User: The target is the bacterial stress-response A/B barrel domain-containing protein.

Target sequence: MIKMIITLNRRKGMTHEEFTDYQRNVHRPLLMSIPEAKQYIRRFVVSYPVPAPRYPEPAYDSVVEAWFDSMADLEALFFSENFLKIVDPDHENFIDLSTFGRIICEEDVVIDGE

Starting antibody Fv: VH: QVQLVQSGAEVKKPGASVKVSCKASGYTLSAYYINWMRQAPGQGLEWMGWIDGDDGETTYADKFQGRVTFTLDTSISTAYMELSRLRSDDTAVYYCARERYSLLFNHGFDIWGQGTLVTVSS VL: DVVMTQSPLSLPVTLGQPASISCRSSQSLLDKYGFNALHWYLQKPGQSPQLLIYEASIRASGVPDRFSGSGSGTDFTLKISRVEAEDVGVYYCMQNLDGLVTFGQGTKLEIK

Predicted complex (target, then binder):
């Protein structure tokens, strides 16, 4: 099981709310519209930081976590024609690409809350 | 099952032209760039340029500008490299390779053709 | 132009021993996302080059874990923890920053 973490910030000229609305209502349905997304993604979670008084301003506008059975399945999604032609080009409409973060990792589940 | 299959070896005289084909199978040509390299006998790899599989836009290395032309025939998933005004120092193995990248990943050249030997001799 | 310099150019190694190859670029290879546009290839005798490592440190599919890449910006290293007979060939580093491509000179690895 391989996990990918993606950290995102909004493109210049967007508010945080405009970014979260776009990711939730435009980009996420676009990803889920391609067959490779359901074929290869095992779990997909998007976290939206909330403002908290007396806490530092969040470093990111969203954090994406995606789980795959293997590195090969991860690559099969992100290099598919549907992803490259349909999904990948949409990133520049809402993301400041210069702040993009990508982490490929394995999980050590210490407490399973189920 | 993803592969690039190149045309066979060629023998040419100085001043002639050569056209090498590179046929893609197992993937959609329009999604990627095709890069061309050559390797003279006993020498290292030399980049010649690329062609965009989608719209046919090209970039040529300065050394080959004006002598090389890249083209596509998308109906048969084939890229072509034509080198004109051949000289004996153009004798080399010519390779095509798929450049694989997205905004998330840059894999460089993940699939290479088998190579095409072009011999230029009088 | 970005110049890629490999060291050493000839690398005789005893079977089962480690090997290390250096690649240095004339300018930073960090792209606008902060990832290194630096890749390693092996060309075995009589074969086409094959991808070993992409983005300086990520092994390509099917590449044994005795191969590892490291470095960032201008200085990069390929390591083989235990050299096997099948590792013989010429190793190239390559950069593809900004749509232009440059290879290093190559490092010929031989079993002595």
């Amino acid at each position: 099981m391989i996990k990918m973490i993606i950290t995102l910030n909004r493109r210049k000229g967007m508010t945080h709310e405009e970014f979260t609305d776009y990711q939730r209502n435009v980009h996420r349905p676009l990803l889920m519209s391609i067959p490779e997304a359901k074929q290869y993604i095992r779990r997909f979670v998007v976290s939206y930081p909330v403002p908290a008084p007396r806490y530092p301003e969040p470093a990111y506008d969203s954090v994406v976590e995606a789980w795959f059975d293997s590195m090969a399945d991860l690559e099969a999604l992100f290099f598919s024609e549907n992803f490259l032609k349909i999904v990948d080009p949409d990133h520049e409409n809402f993301i400041d690409l210069s702040t993009f973060g990508r982490i490929i990792c394995e999980e050590d589940v210490v407490i399973d809350g189920e | 099952q993803v592969q690039l299959v190149q045309s066979g070896a060629e023998v040419k005289k100085p001043g002639a032209s050569v056209k090498v084909s590179c046929k893609a199978s197992g993937y959609t040509l329009s999604a990627y760039y095709i890069n061309w390299m050559r390797q003279a006998p006993g020498q290292g790899l030399e980049w010649m340029g690329w062609i965009d599989g989608d719209d046919g836009e090209t970039t040529y290395a300065d050394k080959f500008q004006g002598r090389v032309t890249f083209t596509l025939d998308t109906s048969i998933s084939t890229a072509y490299m034509e080198l004109s005004r051949l000289r004996s120092d153009d004798t080399a193995v010519y390779y095509c390779a798929r450049e694989r990248y997205s905004l998330l990943f840059n894999h460089g050249f993940d699939i290479w053709g088998q190579g095409t030997l072009v011999t230029v001799s009088s | 132009d970005v110049v890629m310099t490999q060291s050493p150019l000839s690398l005789p190694v005893t079977l089962g021993q480690p090997a290390s190859i250096s690649c240095r670029s004339s300018q930073s290879l960090l792209d606008k996302y902060g990832f290194n546009a630096l890749h390693w290839y092996l060309q075995k005798p009589g074969q086409s080059p094959q991808l070993l490592i992409y983005e300086a440190s990520i092994r390509a599919s099917g590449v044994p874990d005795r191969f590892s890449g490291s470095g960032s910006g201008t200085d990069f290293t390929l390591k083989i923890s235990r050299v096997e007979a099948e590792d013989v060939g010429v190793y190239y580093c390559m950069q593809n920053l900004d749509g232009l491509v440059t290879f290093g000179q190559g490092t010929k690895l031989e079993i002595k």

Expert: Every statement about binding here is inferred from computed structures, and neither structures nor outcomes are measured.

User: Numbering each chain sequentially, with H: for heavy, L: for light and no prefix for the target, what do H:Y32W, H:Y101F and L:E55Q do?

Expert: The modelled interaction gets weaker. In the baseline, H:Tyr32 hydrogen-bonds to the Phe79 backbone, H:Tyr101 grazes Phe79 and Leu84, and L:Glu55 forms a salt bridge with Arg102. Losing the H:Tyr32 hydroxyl or the L:Glu55 charge could matter, but the variant has no reliable pose to inspect.

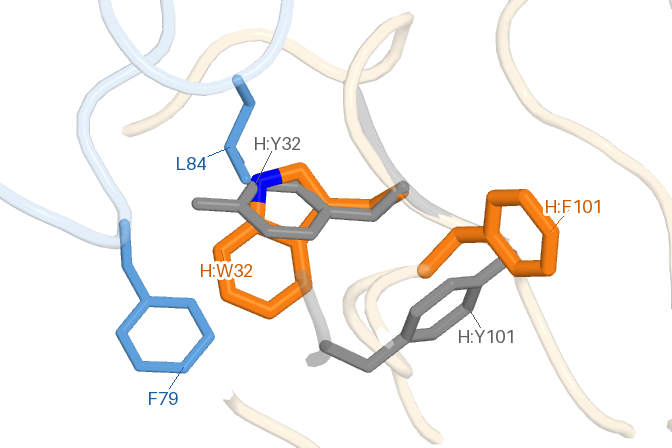
H:Y32W and H:Y101F overlaid on the baseline pose near Phe79 and Leu84, with old side chains gray, new ones orange and target residues blue. Only one of the repeated predictions is pictured each time, with dashes for its possible hydrogen bonds; only those that persist from model to model count as bonds in the text.

User: What about H:L104E?

Expert: This variant is less likely to bind, by the model. H:Leu104, in CDR-H3, nestles against Phe78, Phe83 and Phe100. The new pose is uncertain, but burying a charge among those rings is probably costly.

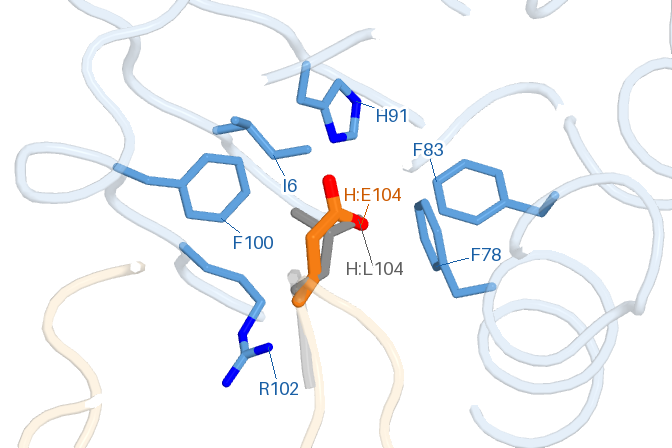
H:L104E among Phe78, Phe83 and Phe100.

User: And H:L104N with L:Y33K and L:F35H?

Expert: The predicted effect is negative. Polar side chains replace H:Leu104 and two CDR-L1 rings: L:Tyr33 against Leu97, and L:Phe35 against Phe100 and Arg102. Lost hydrophobic packing is plausible, though the variant cannot be placed confidently.

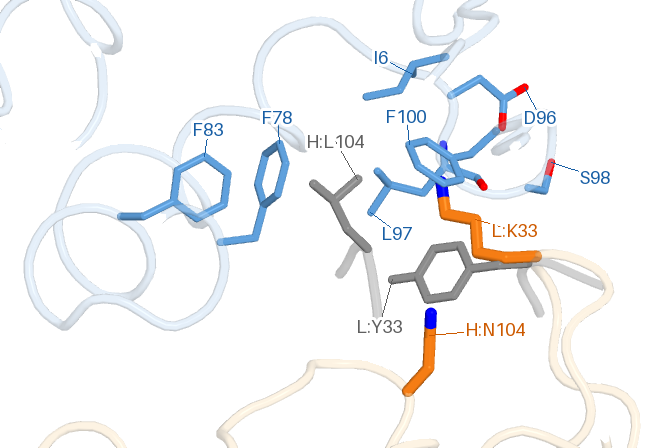
H:L104N and L:Y33K overlaid on the baseline pose near Phe78, Leu97 and Phe100.

User: How do H:T28W, H:A31F and L:Y54H fare?

Expert: They are inferior by the score. H:Thr28 hydrogen-bonds to Glu81, H:Ala31 rests against it, and L:Tyr54 hydrogen-bonds to Glu75. Without a dependable new pose, crowding and broken hydrogen bonds remain guesses.

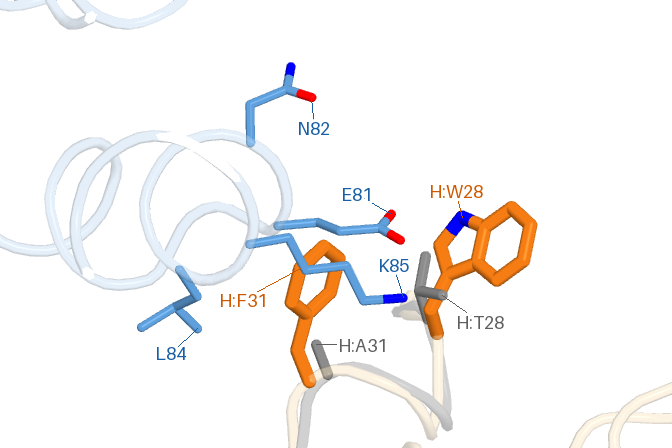
H:A31F and H:T28W overlaid on the baseline pose near Glu81 and Lys85.

User: What happens with H:T28H, H:L103E and H:H107R?

Expert: By the model, binding becomes less likely, so the start remains the baseline. The original residues contact Glu81, Asp88, and Glu75 with Phe79, respectively. Glutamate might repel Asp88, but the new geometry is unresolved and no edit is isolated.

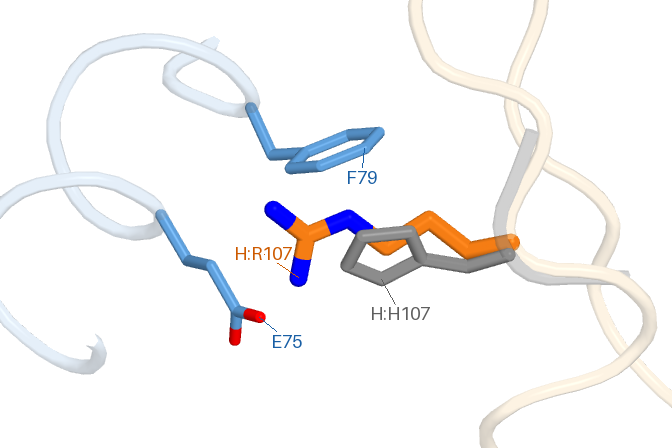
H:H107R overlaid on the baseline pose near Glu75 and Phe79.

User: What does H:R100P do?

Expert: The modelled interaction gets much stronger, and this becomes the baseline. Proline lies against Phe79, as arginine does. H:Ala31 gains Leu84 and Lys85, and H:Leu103 gains Glu92, while H:Phe105 loses Leu74 and H:His107 loses Glu75. Proline restricts the backbone, so it may hold CDR-H3 in a better-fitting shape.

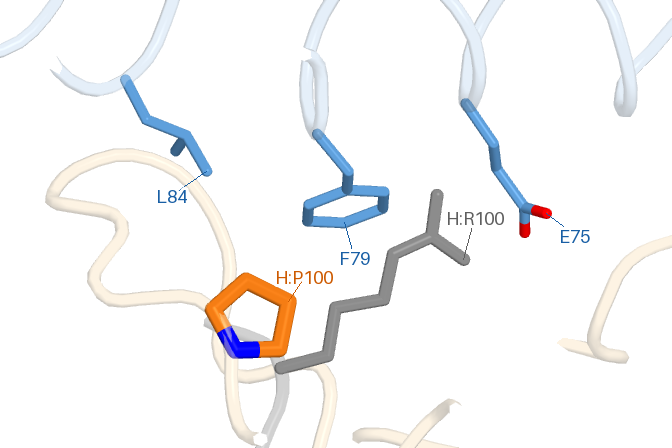
H:R100P near Glu75, Phe79 and Leu84.

User: And H:Y101P with H:F105I?

Expert: The pair is far inferior by the score. H:Pro101 settles against Leu84, which tyrosine only brushes. H:Ile105 keeps Phe78, Phe79 and Arg102 but misses Met4. H:Leu104 also loses Phe78, and H:Ser30 loses a hydrogen bond to Glu81.

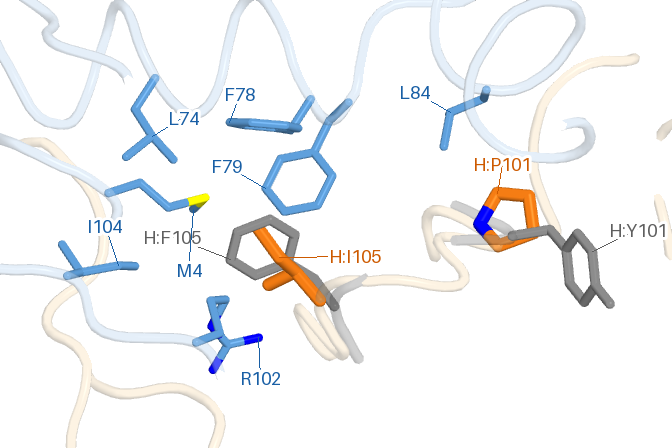
H:F105I and H:Y101P near Met4, Phe78, Phe79 and Leu84.

User: What about H:F105I alone?

Expert: The predicted effect is strongly negative, even without H:Y101P. The Met4 contact disappears again, suggesting that in this baseline the shorter, branched side chain underfills the hydrophobic patch.

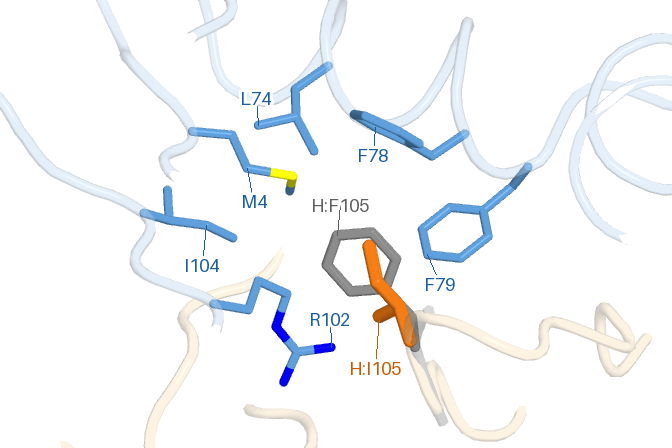
H:F105I near Met4, Phe78 and Phe79.

User: How does H:Y27K compare?

Expert: It is about level by the score and is not kept. Either side chain only skims Glu81, so the added positive charge apparently gains little.

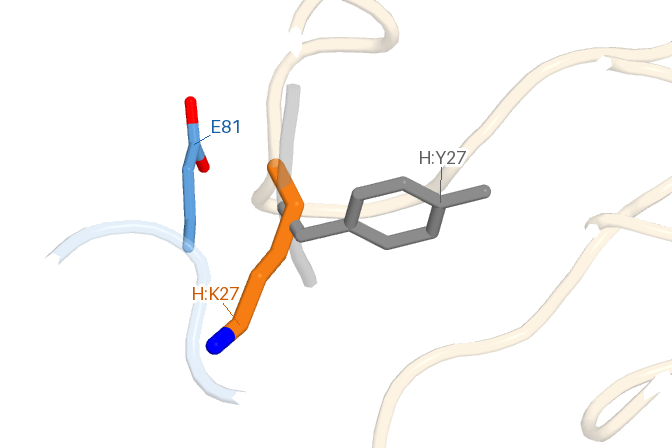
H:Y27K beside Glu81.

User: What do L:F35R and L:A60Y do?

Expert: They weaken the modelled interaction. L:Tyr60 adds packing against Glu75 and Phe79, but L:Arg35 gives up Phe100 and scarcely reaches Arg102. H:Pro100 also loses Phe79, perhaps displaced by the tyrosine.

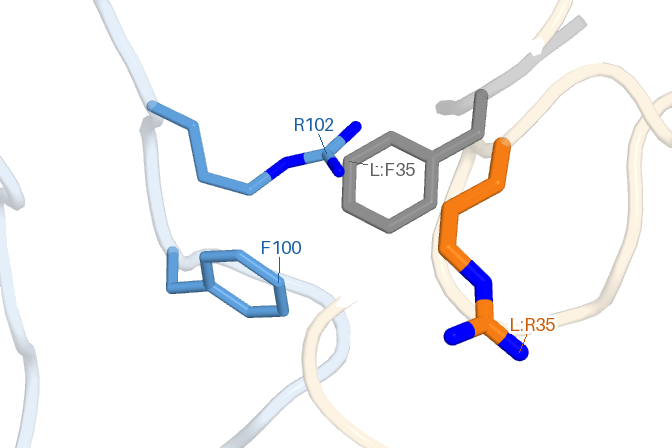
L:F35R near Phe100 and Arg102.

User: And H:Y32R?

Expert: The model makes this variant less likely to bind. Arginine retains the hydrogen bond to the Phe79 backbone but loses tyrosine's bond to Glu81 and its packing against Leu84. A ring tipped with a hydroxyl seems better suited to doing both jobs.

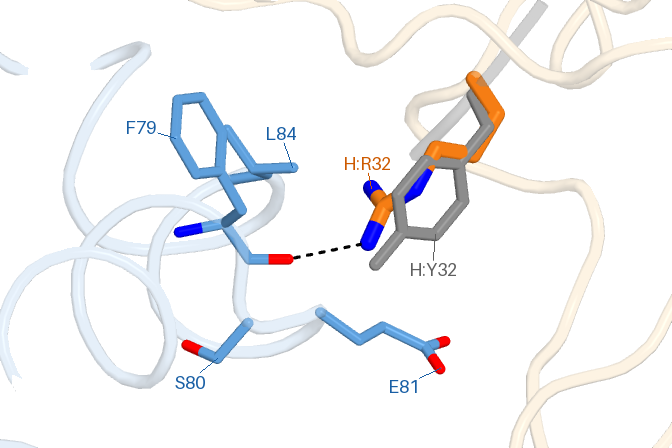
H:Y32R near Phe79, Glu81 and Leu84.

User: What about L:G34N, L:F35R and L:R59V?

Expert: The predicted effect is positive, and all three enter the baseline. L:Asn34 now brushes Ser98 and Arg102, L:Arg35 contacts Arg102 but not Phe100, and L:Val59 stays marginal, while L:Ser61 gains Met71. These contacts do not clearly explain the gain, and L:F35R also appears in a losing variant, so it earns no separate credit.

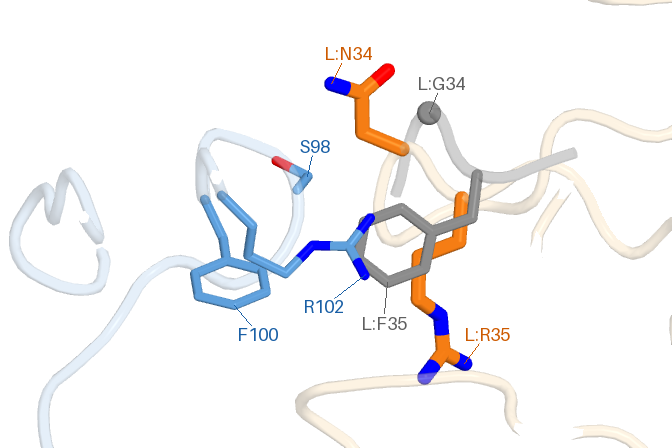
L:F35R and L:G34N near Ser98, Phe100 and Arg102.

User: How do H:T28V, H:S102E and H:F105M fare?

Expert: Binding is far less likely, by the model, and no trustworthy pose emerges. Valine lacks the hydroxyl that H:Thr28 offers Glu81, glutamate brings a like charge near Asp88, and methionine replaces the ring against Met4, Phe78 and Phe79. Any of these could contribute.

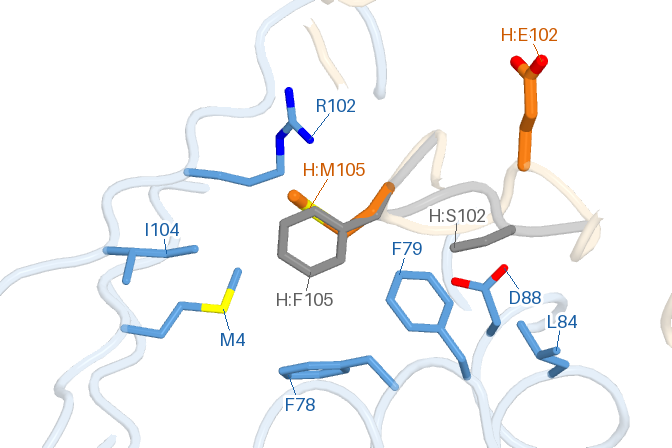
H:F105M and H:S102E overlaid on the baseline pose near Met4, Phe79 and Asp88.

User: What happens with H:Y101K and H:H107P?

Expert: This variant is superior by the score and becomes the baseline. The contacts hardly explain why: H:Lys101 remains at the fringe of Leu84 and Asp88, and H:Pro107 meets Phe79 as histidine does. Loop stiffening or attraction to Asp88 might help.

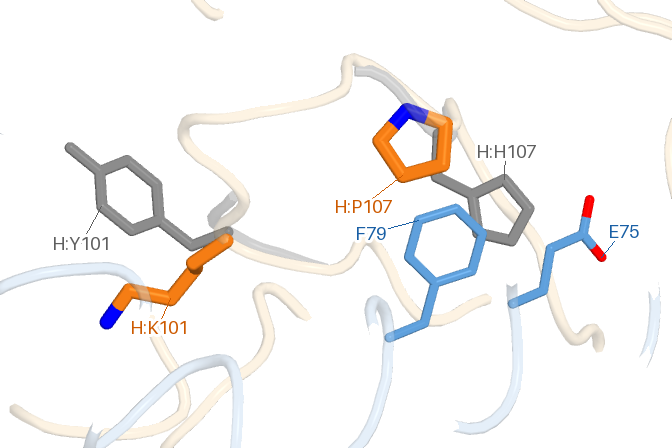
H:H107P and H:Y101K with Glu75 and Phe79.

User: What does H:F105I do on this baseline?

Expert: The predicted effect is roughly neutral, and phenylalanine stays. This time isoleucine keeps Met4 and loses Arg102, while H:Leu104 gains Met4, Ile6 and a backbone hydrogen bond to Asp88. The patch apparently stays filled, so an edit's cost can depend on the surrounding sequence.

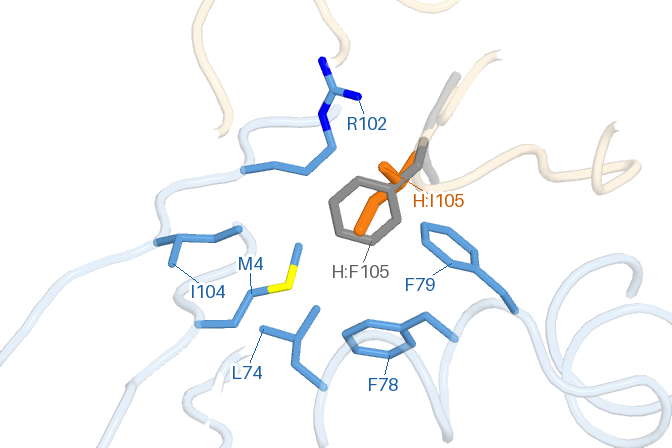
H:F105I near Met4, Phe78, Phe79 and Arg102.

User: And H:S30K, H:A31R and H:P100R?

Expert: The modelled interaction gets much weaker. H:Lys30 loses serine's hydrogen bond to Lys85, and H:Arg31 keeps Lys85 but drops Glu81 and Leu84. H:Arg100 adds a hydrogen bond to the Phe79 backbone, yet H:Tyr32 loses its bonds to Phe79 and Glu81. The longer side chains may push CDR-H1 away, and removing proline may loosen CDR-H3.

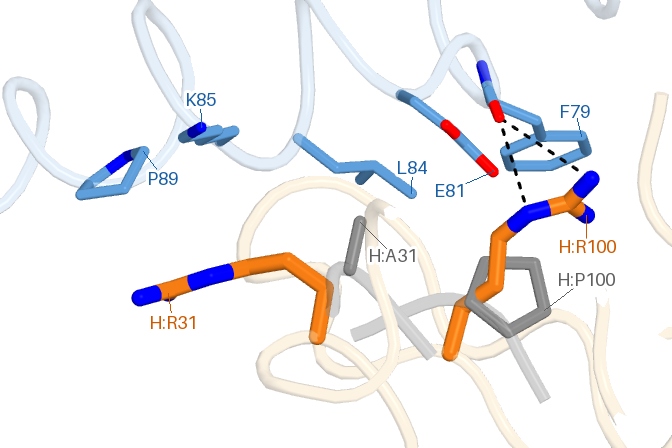
H:A31R and H:P100R near Phe79, Glu81, Leu84 and Lys85.

User: What about H:Y27L, H:R98L and H:F105P?

Expert: By the score, they are far inferior. The two leucines lose faint contacts with Glu81 and Phe79, and H:Pro105 keeps Phe79 while abandoning Met4, Phe78 and Arg102. CDR-H1 also loses hydrogen bonds. Emptying the hydrophobic patch is a plausible cause, though the edits are not separated.

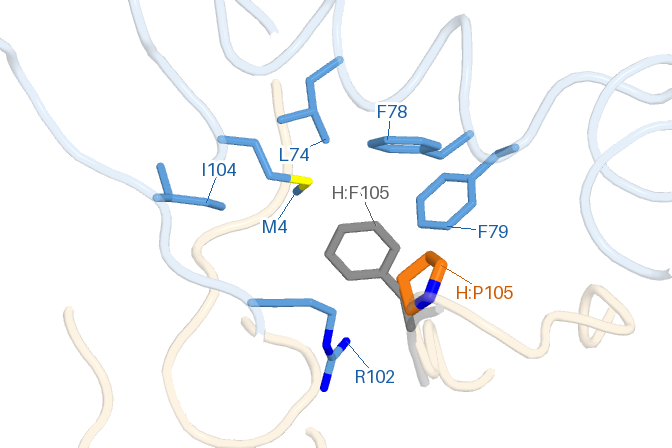
H:F105P near Met4, Phe78 and Phe79.

User: Which design is best overall?

Expert: The one carrying H:R100P, H:Y101K, H:H107P, L:G34N, L:F35R and L:R59V. It has a confidently predicted interface and, by the model, is far more likely to bind than the start.

Final sequence: VH: QVQLVQSGAEVKKPGASVKVSCKASGYTLSAYYINWMRQAPGQGLEWMGWIDGDDGETTYADKFQGRVTFTLDTSISTAYMELSRLRSDDTAVYYCAREPKSLLFNPGFDIWGQGTLVTVSS VL: DVVMTQSPLSLPVTLGQPASISCRSSQSLLDKYNRNALHWYLQKPGQSPQLLIYEASIVASGVPDRFSGSGSGTDFTLKISRVEAEDVGVYYCMQNLDGLVTFGQGTKLEIK

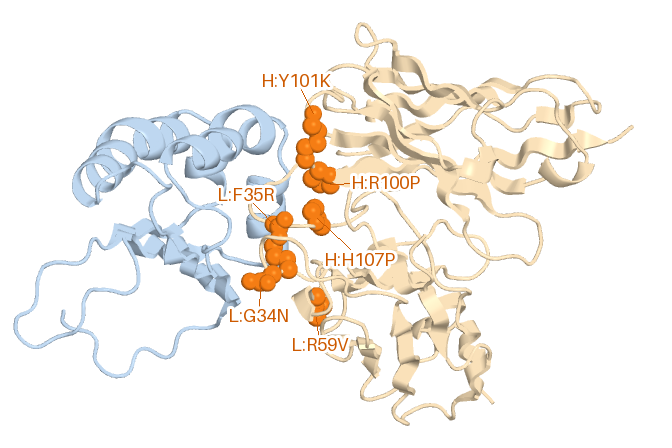
The whole final complex, with the target pale blue, the binder pale orange and side chains that differ from the start as orange spheres.

User: What does this target want from a binder?

Expert: The predictions favor a hydrophobic CDR-H3 tip, with H:Leu104 against Phe78, Phe83 and Phe100, and H:Phe105 reaching Met4, Phe78 and Phe79. Beside them, H:Leu103 hydrogen-bonds through its backbone to Asp88. H:Pro100 against Phe79 gives the clearest predicted gain, while H:Pro107 and H:Lys101 are supported only as a pair, and the three light-chain edits only as a group.

Around that core, the favored design keeps a small H:Ala31 and hydrogen-bonding hydroxyls: H:Thr28 to Glu81, H:Ser30 to Lys85, H:Tyr32 to the target backbone and L:Tyr54 to Glu75. L:Glu55 supplies a negative charge for Arg102.

The predictions argue against glutamate in place of H:Leu104 and arginine in place of H:Tyr32 or H:Pro100. Less directly, they disfavor bulky replacements for H:Thr28, H:Ser30 and H:Ala31. Shrinking H:Phe105 is risky, and is tolerated here only when contact with Met4 survives.